# Redesigning a minibinder against a Spo0A homolog

The target is the Stage 0 sporulation protein A homolog from Eubacteriales, or possibly one domain of it.

Target sequence: MQNLLIIEDNLIYSHFLVNSICKELNNIRLYSIVDTGKKALEILKKEKIDIIILDLKLPDISGIDIINYIEGNNLSQYYASIIVLTNEIDLLNQVINKKSVFTYSSKIDNINSFIDKVRELSKEKQDISLKNSIKEKISSELEYLGFDFSYIGTKYLYDCIYECYLSDTLYNINFSKHIYPILAKKYNKSQVLIKANIFQAIGQMYRTIDKDKLSTYFGYSLLDKPTTKEIIFTILQKIS

Starting binder sequence: MSEDEKEFLKDLEEAFEEFKERAKNLKSSGGPEDLDELFEDFVEFAEELLDEYGDDDPEAKERLEEYKERFREFINQ

This is the structural model for those sequences.
Amino acid sequence: MQNLLIIEDNLIYSHFLVNSICKELNNIRLYSIVDTGKKALEILKKEKIDIIILDLKLPDISGIDIINYIEGNNLSQYYASIIVLTNEIDLLNQVINKKSVFTYSSKIDNINSFIDKVRELSKEKQDISLKNSIKEKISSELEYLGFDFSYIGTKYLYDCIYECYLSDTLYNINFSKHIYPILAKKYNKSQVLIKANIFQAIGQMYRTIDKDKLSTYFGYSLLDKPTTKEIIFTILQKIS
Amino acid sequence: MSEDEKEFLKDLEEAFEEFKERAKNLKSSGGPEDLDELFEDFVEFAEELLDEYGDDDPEAKERLEEYKERFREFINQ
């Protein structure tokens, strides 16, 4: 469930927006409607808000001041979280490129256009949350097996697992064509150097781990050190 | 020689040089068991490269055996 904050001093309009959003998007719940910037700042300091609908014209402070507060305090949890509601192009131009602003909408535009923008932000937030959860699971499995993240090969192995997770064609994946080029570009290293460091990390893990623990993890007796592919696909199975 | 075989041989040479650098470091600071372990790691890694290439090519297998022998000679110097 994603928390919605509406910062708008016209309560009739605010309730219209909430009813329209919640009718179309069942993964969003209203946290609050606030009619002043001071109330909005209090909430943003204390609570976790996922989606912010912000009118730039407020009775006490400007919505621009709220955006400047977020950016001036480096509140990165609110980056790309605000949909700005305004009919005033001069105010919009002051904030459209700020880190916290995802997009804008006119107050008099088609409500379906506004809901589509909320849907897009909601989807992006959900995708980020899922990706972070998978990254944590990958790290936990590698730590369980005794991989040491101080070794660069462990970091490469982590990235290979993550890239495989993102792939739509796991059963026919070609590491040399689909996975290692991504790492080679990311680290500015040859594929062979990446593979060699992963191989070393697996060797270090294998020499320190209890072999019964490792066989239980794989679900069969291992006679030799597992290959890179065996490690990756086993972890992917555990986190699926 | 095919383009795929040229790429395999390029990768094998690069791996050989990487493992040689590790061997040089081990000669200056490590023991002989560490070099034997490194040789085994190189052999296993080279065989994985061949498997990715397609291991039914007799010439690629012969070249791989040449690199194994060259590495063994290097660590025994």

All structures and all effects on binding described here are computed predictions, not laboratory measurements.

Round 1. As long as p.Arg22Leu, p.Glu44Phe, p.Glu48Ser and p.Glu52Asp are included together, the binder is predicted to underperform the starting design. The variant cannot be placed reliably on the target, so only the old contacts offer clues. On the binder's second helix, Glu44 forms a salt bridge with target Lys225, while Glu52 pairs with target Lys195 and hydrogen-bonds to Ser176. Binder Arg22 and Glu48 only graze the target. Phenylalanine cannot form a salt bridge, and aspartate may be too short to stand in for glutamate, but no swap is tested alone.

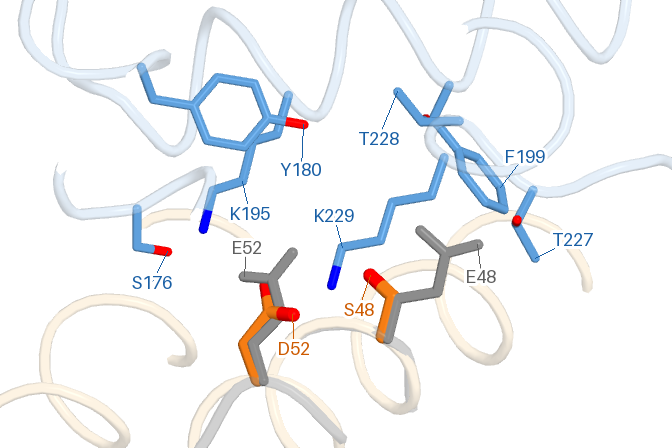
Swaps p.Glu52Asp and p.Glu48Ser, overlaid on the earlier pose near target Ser176, Lys195 and Phe199, with old side chains gray, new ones orange and target residues blue. These views use one predicted model apiece and draw its polar contacts as dashes; some don't hold up in repeat predictions, and the text doesn't count them.

Round 2. Swaps p.Arg22Leu, p.Glu44Leu, p.Glu48Trp and p.Glu52Ile: a worse binder, by prediction. Again no dependable complex emerges. The same positions all become hydrophobic, leaving target Lys195 and Lys225 without the glutamates at binder positions 52 and 44. Target Phe199 offers a nonpolar surface nearby, but any extra packing there apparently fails to make up for what is lost.

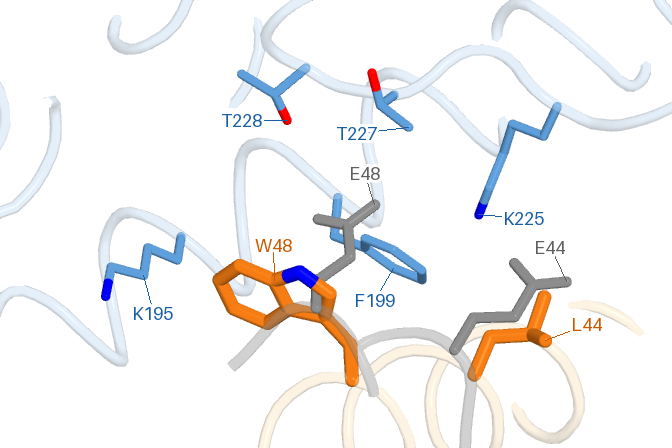
Swaps p.Glu44Leu and p.Glu48Trp with target Lys195, Phe199 and Lys225.

Round 3. Variant p.Phe45Arg is annotated as affinity-lowering in the prediction. This swap alone leaves the binding mode uncertain. Binder Phe45, on the second helix, rests against target Val192, Lys195, Ala196 and Phe199. Arginine would bring a charge that is costly to bury into this largely nonpolar patch, next to a lysine of the same sign. The aromatic ring probably serves as an anchor.

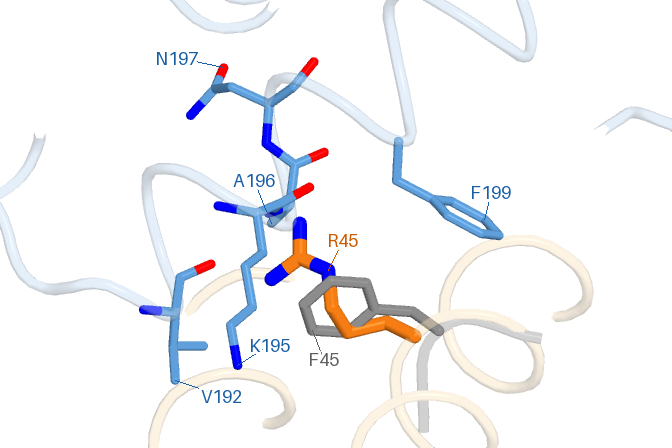
Swap p.Phe45Arg, overlaid on the earlier pose, with target Val192, Lys195, Ala196 and Phe199.

Round 4. Predicted affinity for the target after p.Arg22Asn, p.Glu37Tyr, p.Glu44Phe and p.Leu49Trp: essentially unchanged. Binder Asn22 hydrogen-bonds to target Gln200, which arginine only brushed. Tyr37 stays against target Arg207, and Phe44 lies against Phe199 and Lys225, but each gives up a salt bridge. Trp49 reaches target Val192 and Lys195, where leucine made little contact. Elsewhere, binder Phe19 meets Ala196 and Leu38 meets Gln200. The new contacts may roughly offset the lost charge pairs, so neither Glu37 nor Glu44 appears indispensable. The starting design remains the best design so far.

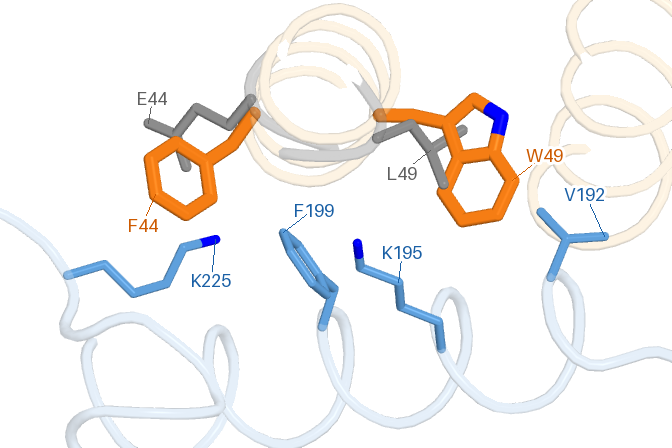
Swaps p.Glu44Phe and p.Leu49Trp with target Val192, Lys195, Phe199 and Lys225.

Round 5. It seems from the prediction that p.Glu14Lys, p.Glu37Asp, p.Glu44Tyr and p.Glu52Tyr, placed together in the best design so far, are unfavorable to binding. The variant has no trustworthy placement. Glu14, on the binder's first helix, normally hydrogen-bonds to target Ser190 and leans on Val192. Lysine reverses its charge, while the tyrosines remove the salt bridges to target Lys225 and Lys195. Since an aromatic at position 44 is tolerated in round 4, suspicion falls more on positions 14 and 52, though the shortened acid at 37 may also contribute.

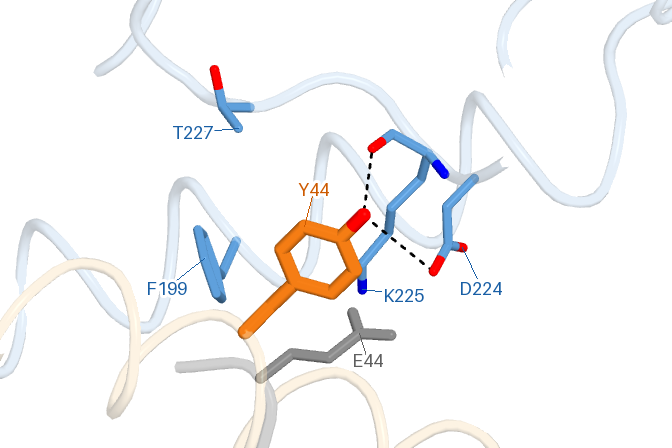
Swap p.Glu44Tyr with target Phe199, Asp224, Lys225 and Thr227.

Round 6. Summed up in a word, the predicted effect of p.Glu14Phe, p.Ala15Ser, p.Glu18Pro and p.Glu52Gln is "worse". No clear pose is found. Phenylalanine cannot repeat the hydrogen bond from binder Glu14 to target Ser190, and glutamine lacks the charge that Glu52 offers Lys195. Proline replaces a residue lying against target Leu193 and, having no backbone amide hydrogen, is likely to distort the first helix. Binder Ala15 has only slight contact with Val192 to lose.

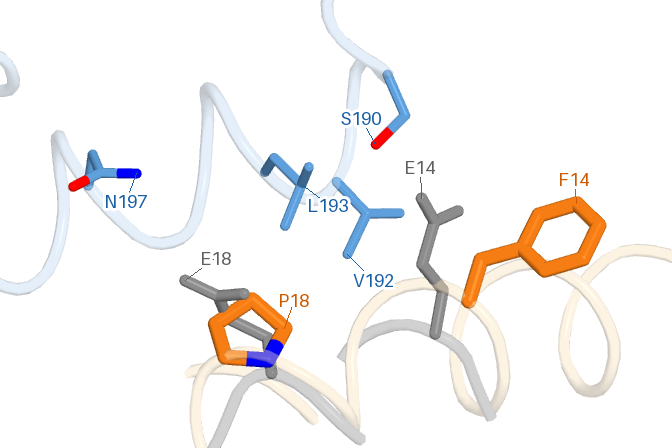
Swaps p.Glu18Pro and p.Glu14Phe, overlaid on the earlier pose, with target Ser190, Val192, Leu193 and Asn197.

Round 7. With p.Asp11Leu, p.Ala15Leu, p.Glu37Thr and p.Glu44Ala included, the binder is expected to fall short of the best design so far. Its position on the target becomes uncertain. Binder Asp11 sits against target Val192 and Ala15 skims it, so leucines look chemically suitable, but they may crowd the site. The other swaps remove the salt bridges to target Arg207 and Lys225 without the large rings that accompany the same losses in round 4.

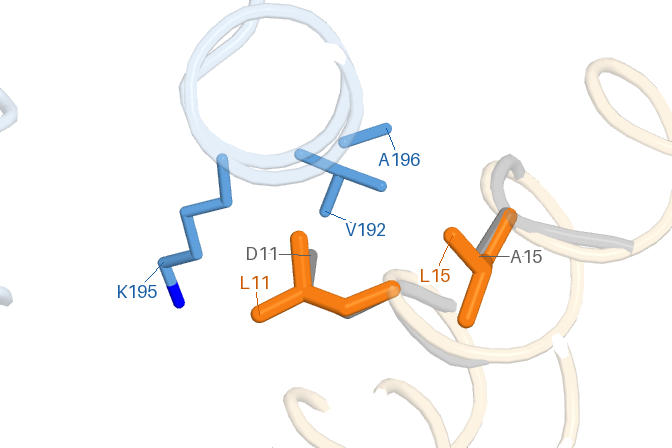
Swaps p.Asp11Leu and p.Ala15Leu, overlaid on the earlier pose, with target Val192, Lys195 and Ala196.

Round 8. Swaps p.Glu48Arg and p.Glu52Val: a worse binder in the prediction. Once more the complex is poorly defined. Binder Glu48 only skirts target Phe199, Thr227 and Thr228, whereas Glu52 engages Ser176 and Lys195. Valine can make neither of those polar interactions, and arginine adds positive charge near the target lysine. Every variant that replaces Glu52 has lost its pose, which suggests that this residue matters, although it never changes alone.

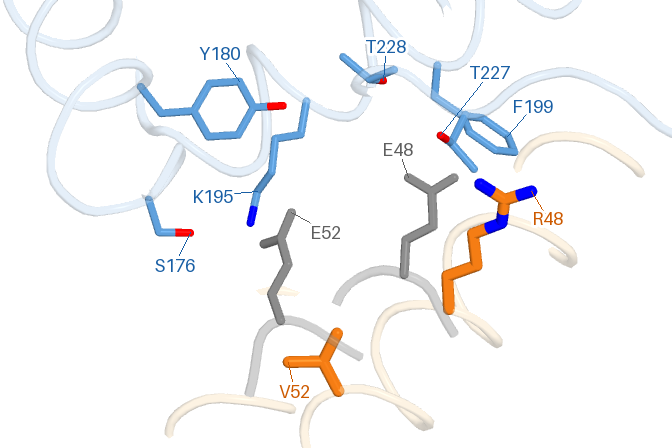
Swaps p.Glu48Arg and p.Glu52Val with target Ser176, Lys195, Phe199, Thr227 and Thr228.

Round 9. Variant p.Arg22Lys is annotated as strongly affinity-enhancing in the prediction. On the binder's first helix, arginine scarcely reaches target Gln200, but lysine lies against it and hydrogen-bonds to both Gln200 and Asn197. Binder Leu49 also settles against target Val192. The charge is unchanged, so the likely explanation is shape: a compact ammonium group may fit between these amides better than a broad guanidinium group. This variant becomes the best design so far.

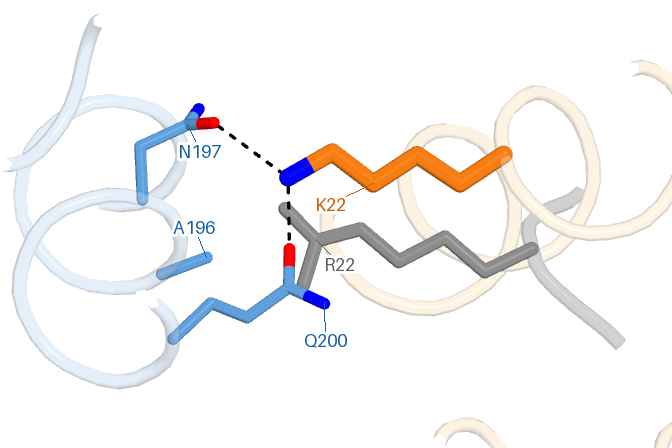
Swap p.Arg22Lys with target Ala196, Asn197 and Gln200.

Round 10. Predicted affinity after p.Glu14Ser and p.Lys22Asn: reduced. Binder Ser14 loses the contacts with target Ser190 and Val192 and only brushes Leu193. Asn22 keeps a hydrogen bond to Gln200 but has none to Asn197. Both new side chains are shorter, and lost reach plausibly explains the result. Binder Glu18 gains contact with Asn197, and Asp41 a salt bridge with Lys225, apparently without compensating. The design with Glu14 and Lys22 is kept.

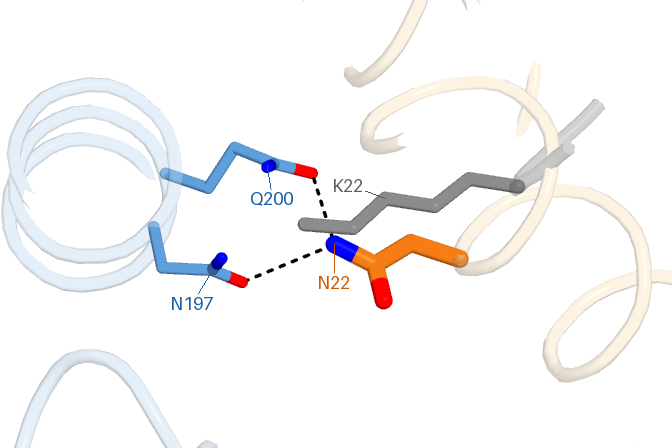
Swap p.Lys22Asn with target Asn197 and Gln200.

Round 11. It seems that p.Asp34Glu and p.Glu37Gln, both on the second helix, are favorable to predicted binding. Binder position 34 makes no lasting contact with the target before or after. Gln37 still lies against target Arg207 but loses the salt bridge, so the contacts do not explain the gain. Glutamate generally suits helices better than aspartate, which might help. Both swaps are carried forward.

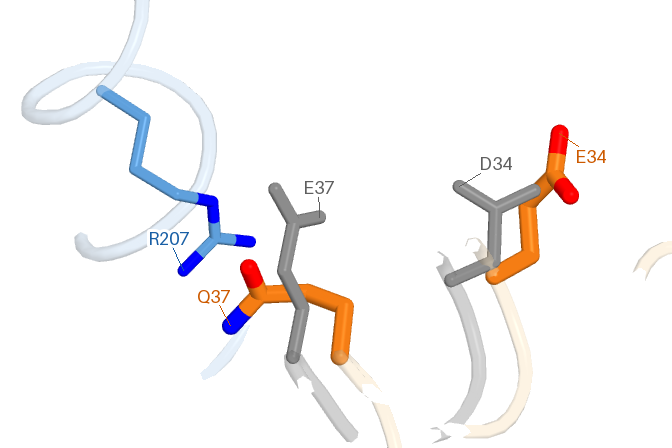
Swaps p.Glu37Gln and p.Asp34Glu with target Arg207.

Round 12. In a word, p.Glu47Arg is predicted to be neutral. Neither side chain at this position on the binder's second helix touches the target consistently, which probably explains why even a charge reversal matters so little. The best design so far keeps Glu47.

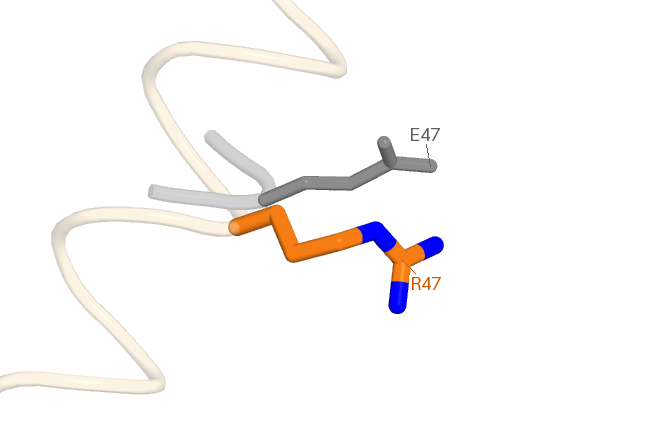
Swap p.Glu47Arg, with no target residue near enough to be drawn.

Round 13. As long as p.Phe19Tyr and p.Gln37Lys are both included, the binder is predicted to fall far behind the best design so far. Binder Phe19 rests on target Gln200, whereas Tyr19 hydrogen-bonds to the backbone of Ala196. Lys37 remains against target Arg207, bringing like charges together. Repulsion is a plausible cause, since glutamate, glutamine and tyrosine have all been accommodated there, but the tyrosine's altered contact could also contribute.

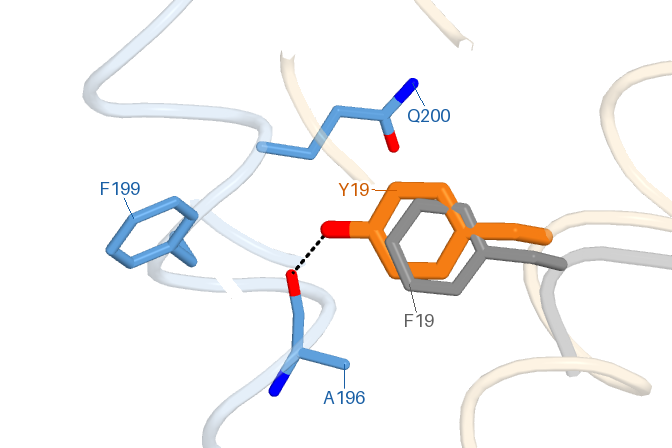
Swap p.Phe19Tyr with target Ala196, Phe199 and Gln200.

Round 14. Swaps p.Glu18Tyr, p.Phe19Tyr, p.Phe39Tyr and p.Glu48Ile: a better binder, by prediction. Binder Tyr18 preserves the glutamate's contact with target Leu193 and its hydrogen bond to Asn197, while also spreading over Ala196, Asn197 and Gln200. Tyr19 now stays against Gln200 and hydrogen-bonds to it, which weakens the case against this swap in round 13. Ile48 replaces an acid against target Phe199 with a better-matched nonpolar group, and position 39 remains out of steady contact. Binder Asp41 gains a hydrogen bond to Gln200, while Lys22 loses its hold on Asn197 and Gln200. The tyrosines may be taking over the lysine's role, but credit belongs to the set, and all four swaps are carried forward.

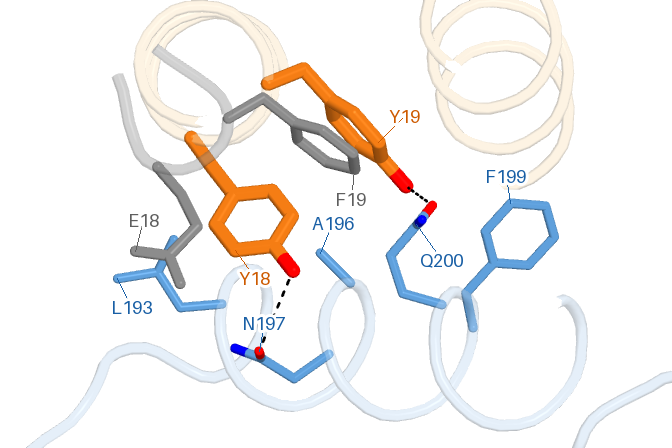
Swaps p.Glu18Tyr and p.Phe19Tyr with target Leu193, Ala196, Asn197, Phe199 and Gln200.

Round 15. The variant carrying p.Glu14His, p.Tyr18Ser, p.Gln37Tyr and p.Ile48Val is annotated as strongly affinity-lowering in the prediction. It has no reliable pose. Serine is too small to cover the target surface from Leu193 to Gln200 as binder Tyr18 does, histidine may not reproduce the bond from Glu14 to Ser190, and valine offers less to Phe199. Tyr37, beside target Arg207, is a weaker suspect because it is tolerated in round 4.

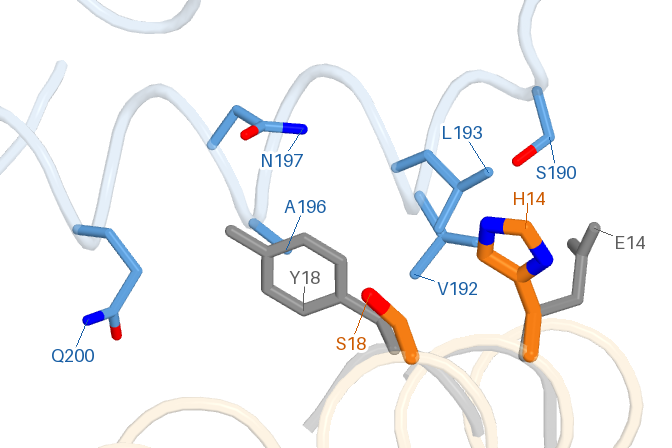
Swaps p.Tyr18Ser and p.Glu14His, overlaid on the earlier pose, with target Ser190, Val192, Leu193, Asn197 and Gln200.

The best design overall comes from round 14. It has a confidently modelled interface and is predicted to bind far better than the start, carrying p.Glu18Tyr, p.Phe19Tyr, p.Arg22Lys, p.Asp34Glu, p.Glu37Gln, p.Phe39Tyr and p.Glu48Ile.

Final binder sequence: MSEDEKEFLKDLEEAFEYYKEKAKNLKSSGGPEELDQLYEDFVEFAEILLDEYGDDDPEAKERLEEYKERFREFINQ

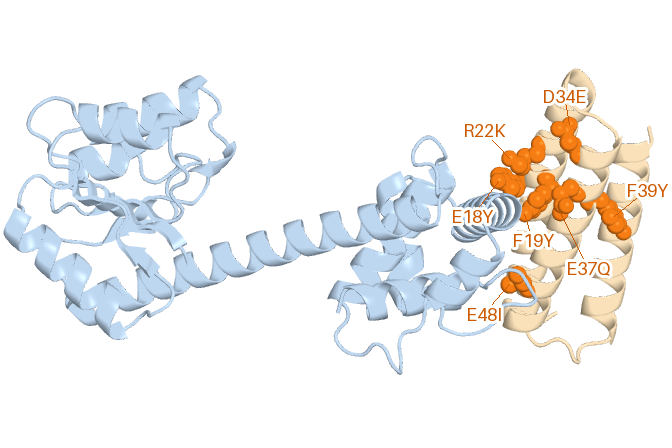
The final complex, with the target pale blue, the binder pale orange and side chains that differ from the start as orange spheres.

Against this target, the predictions favor a nonpolar center bordered by polar partners. Binder Phe45 covers target Val192, Lys195, Ala196 and Phe199, supported by aliphatic Ile48 against Phe199 and Leu49 against Val192. Tyrosines at binder positions 18 and 19 combine packing with hydrogen bonds to target Asn197 and Gln200. Lysine is preferred to arginine at position 22, although its direct contacts disappear in the final design.

Around this center, the predictions favor keeping the binder's acids: Glu14 for target Ser190, Glu52 for Lys195, Asp41 for Gln200 and Arg207, and, less strictly, Glu44 for Lys225. Neutral glutamine serves at position 37 beside Arg207. The clearest thing to avoid is arginine in place of Phe45. Evidence from combined swaps also argues against replacing Glu14 or Glu52, putting proline or serine at position 18, and placing a positive charge at position 37.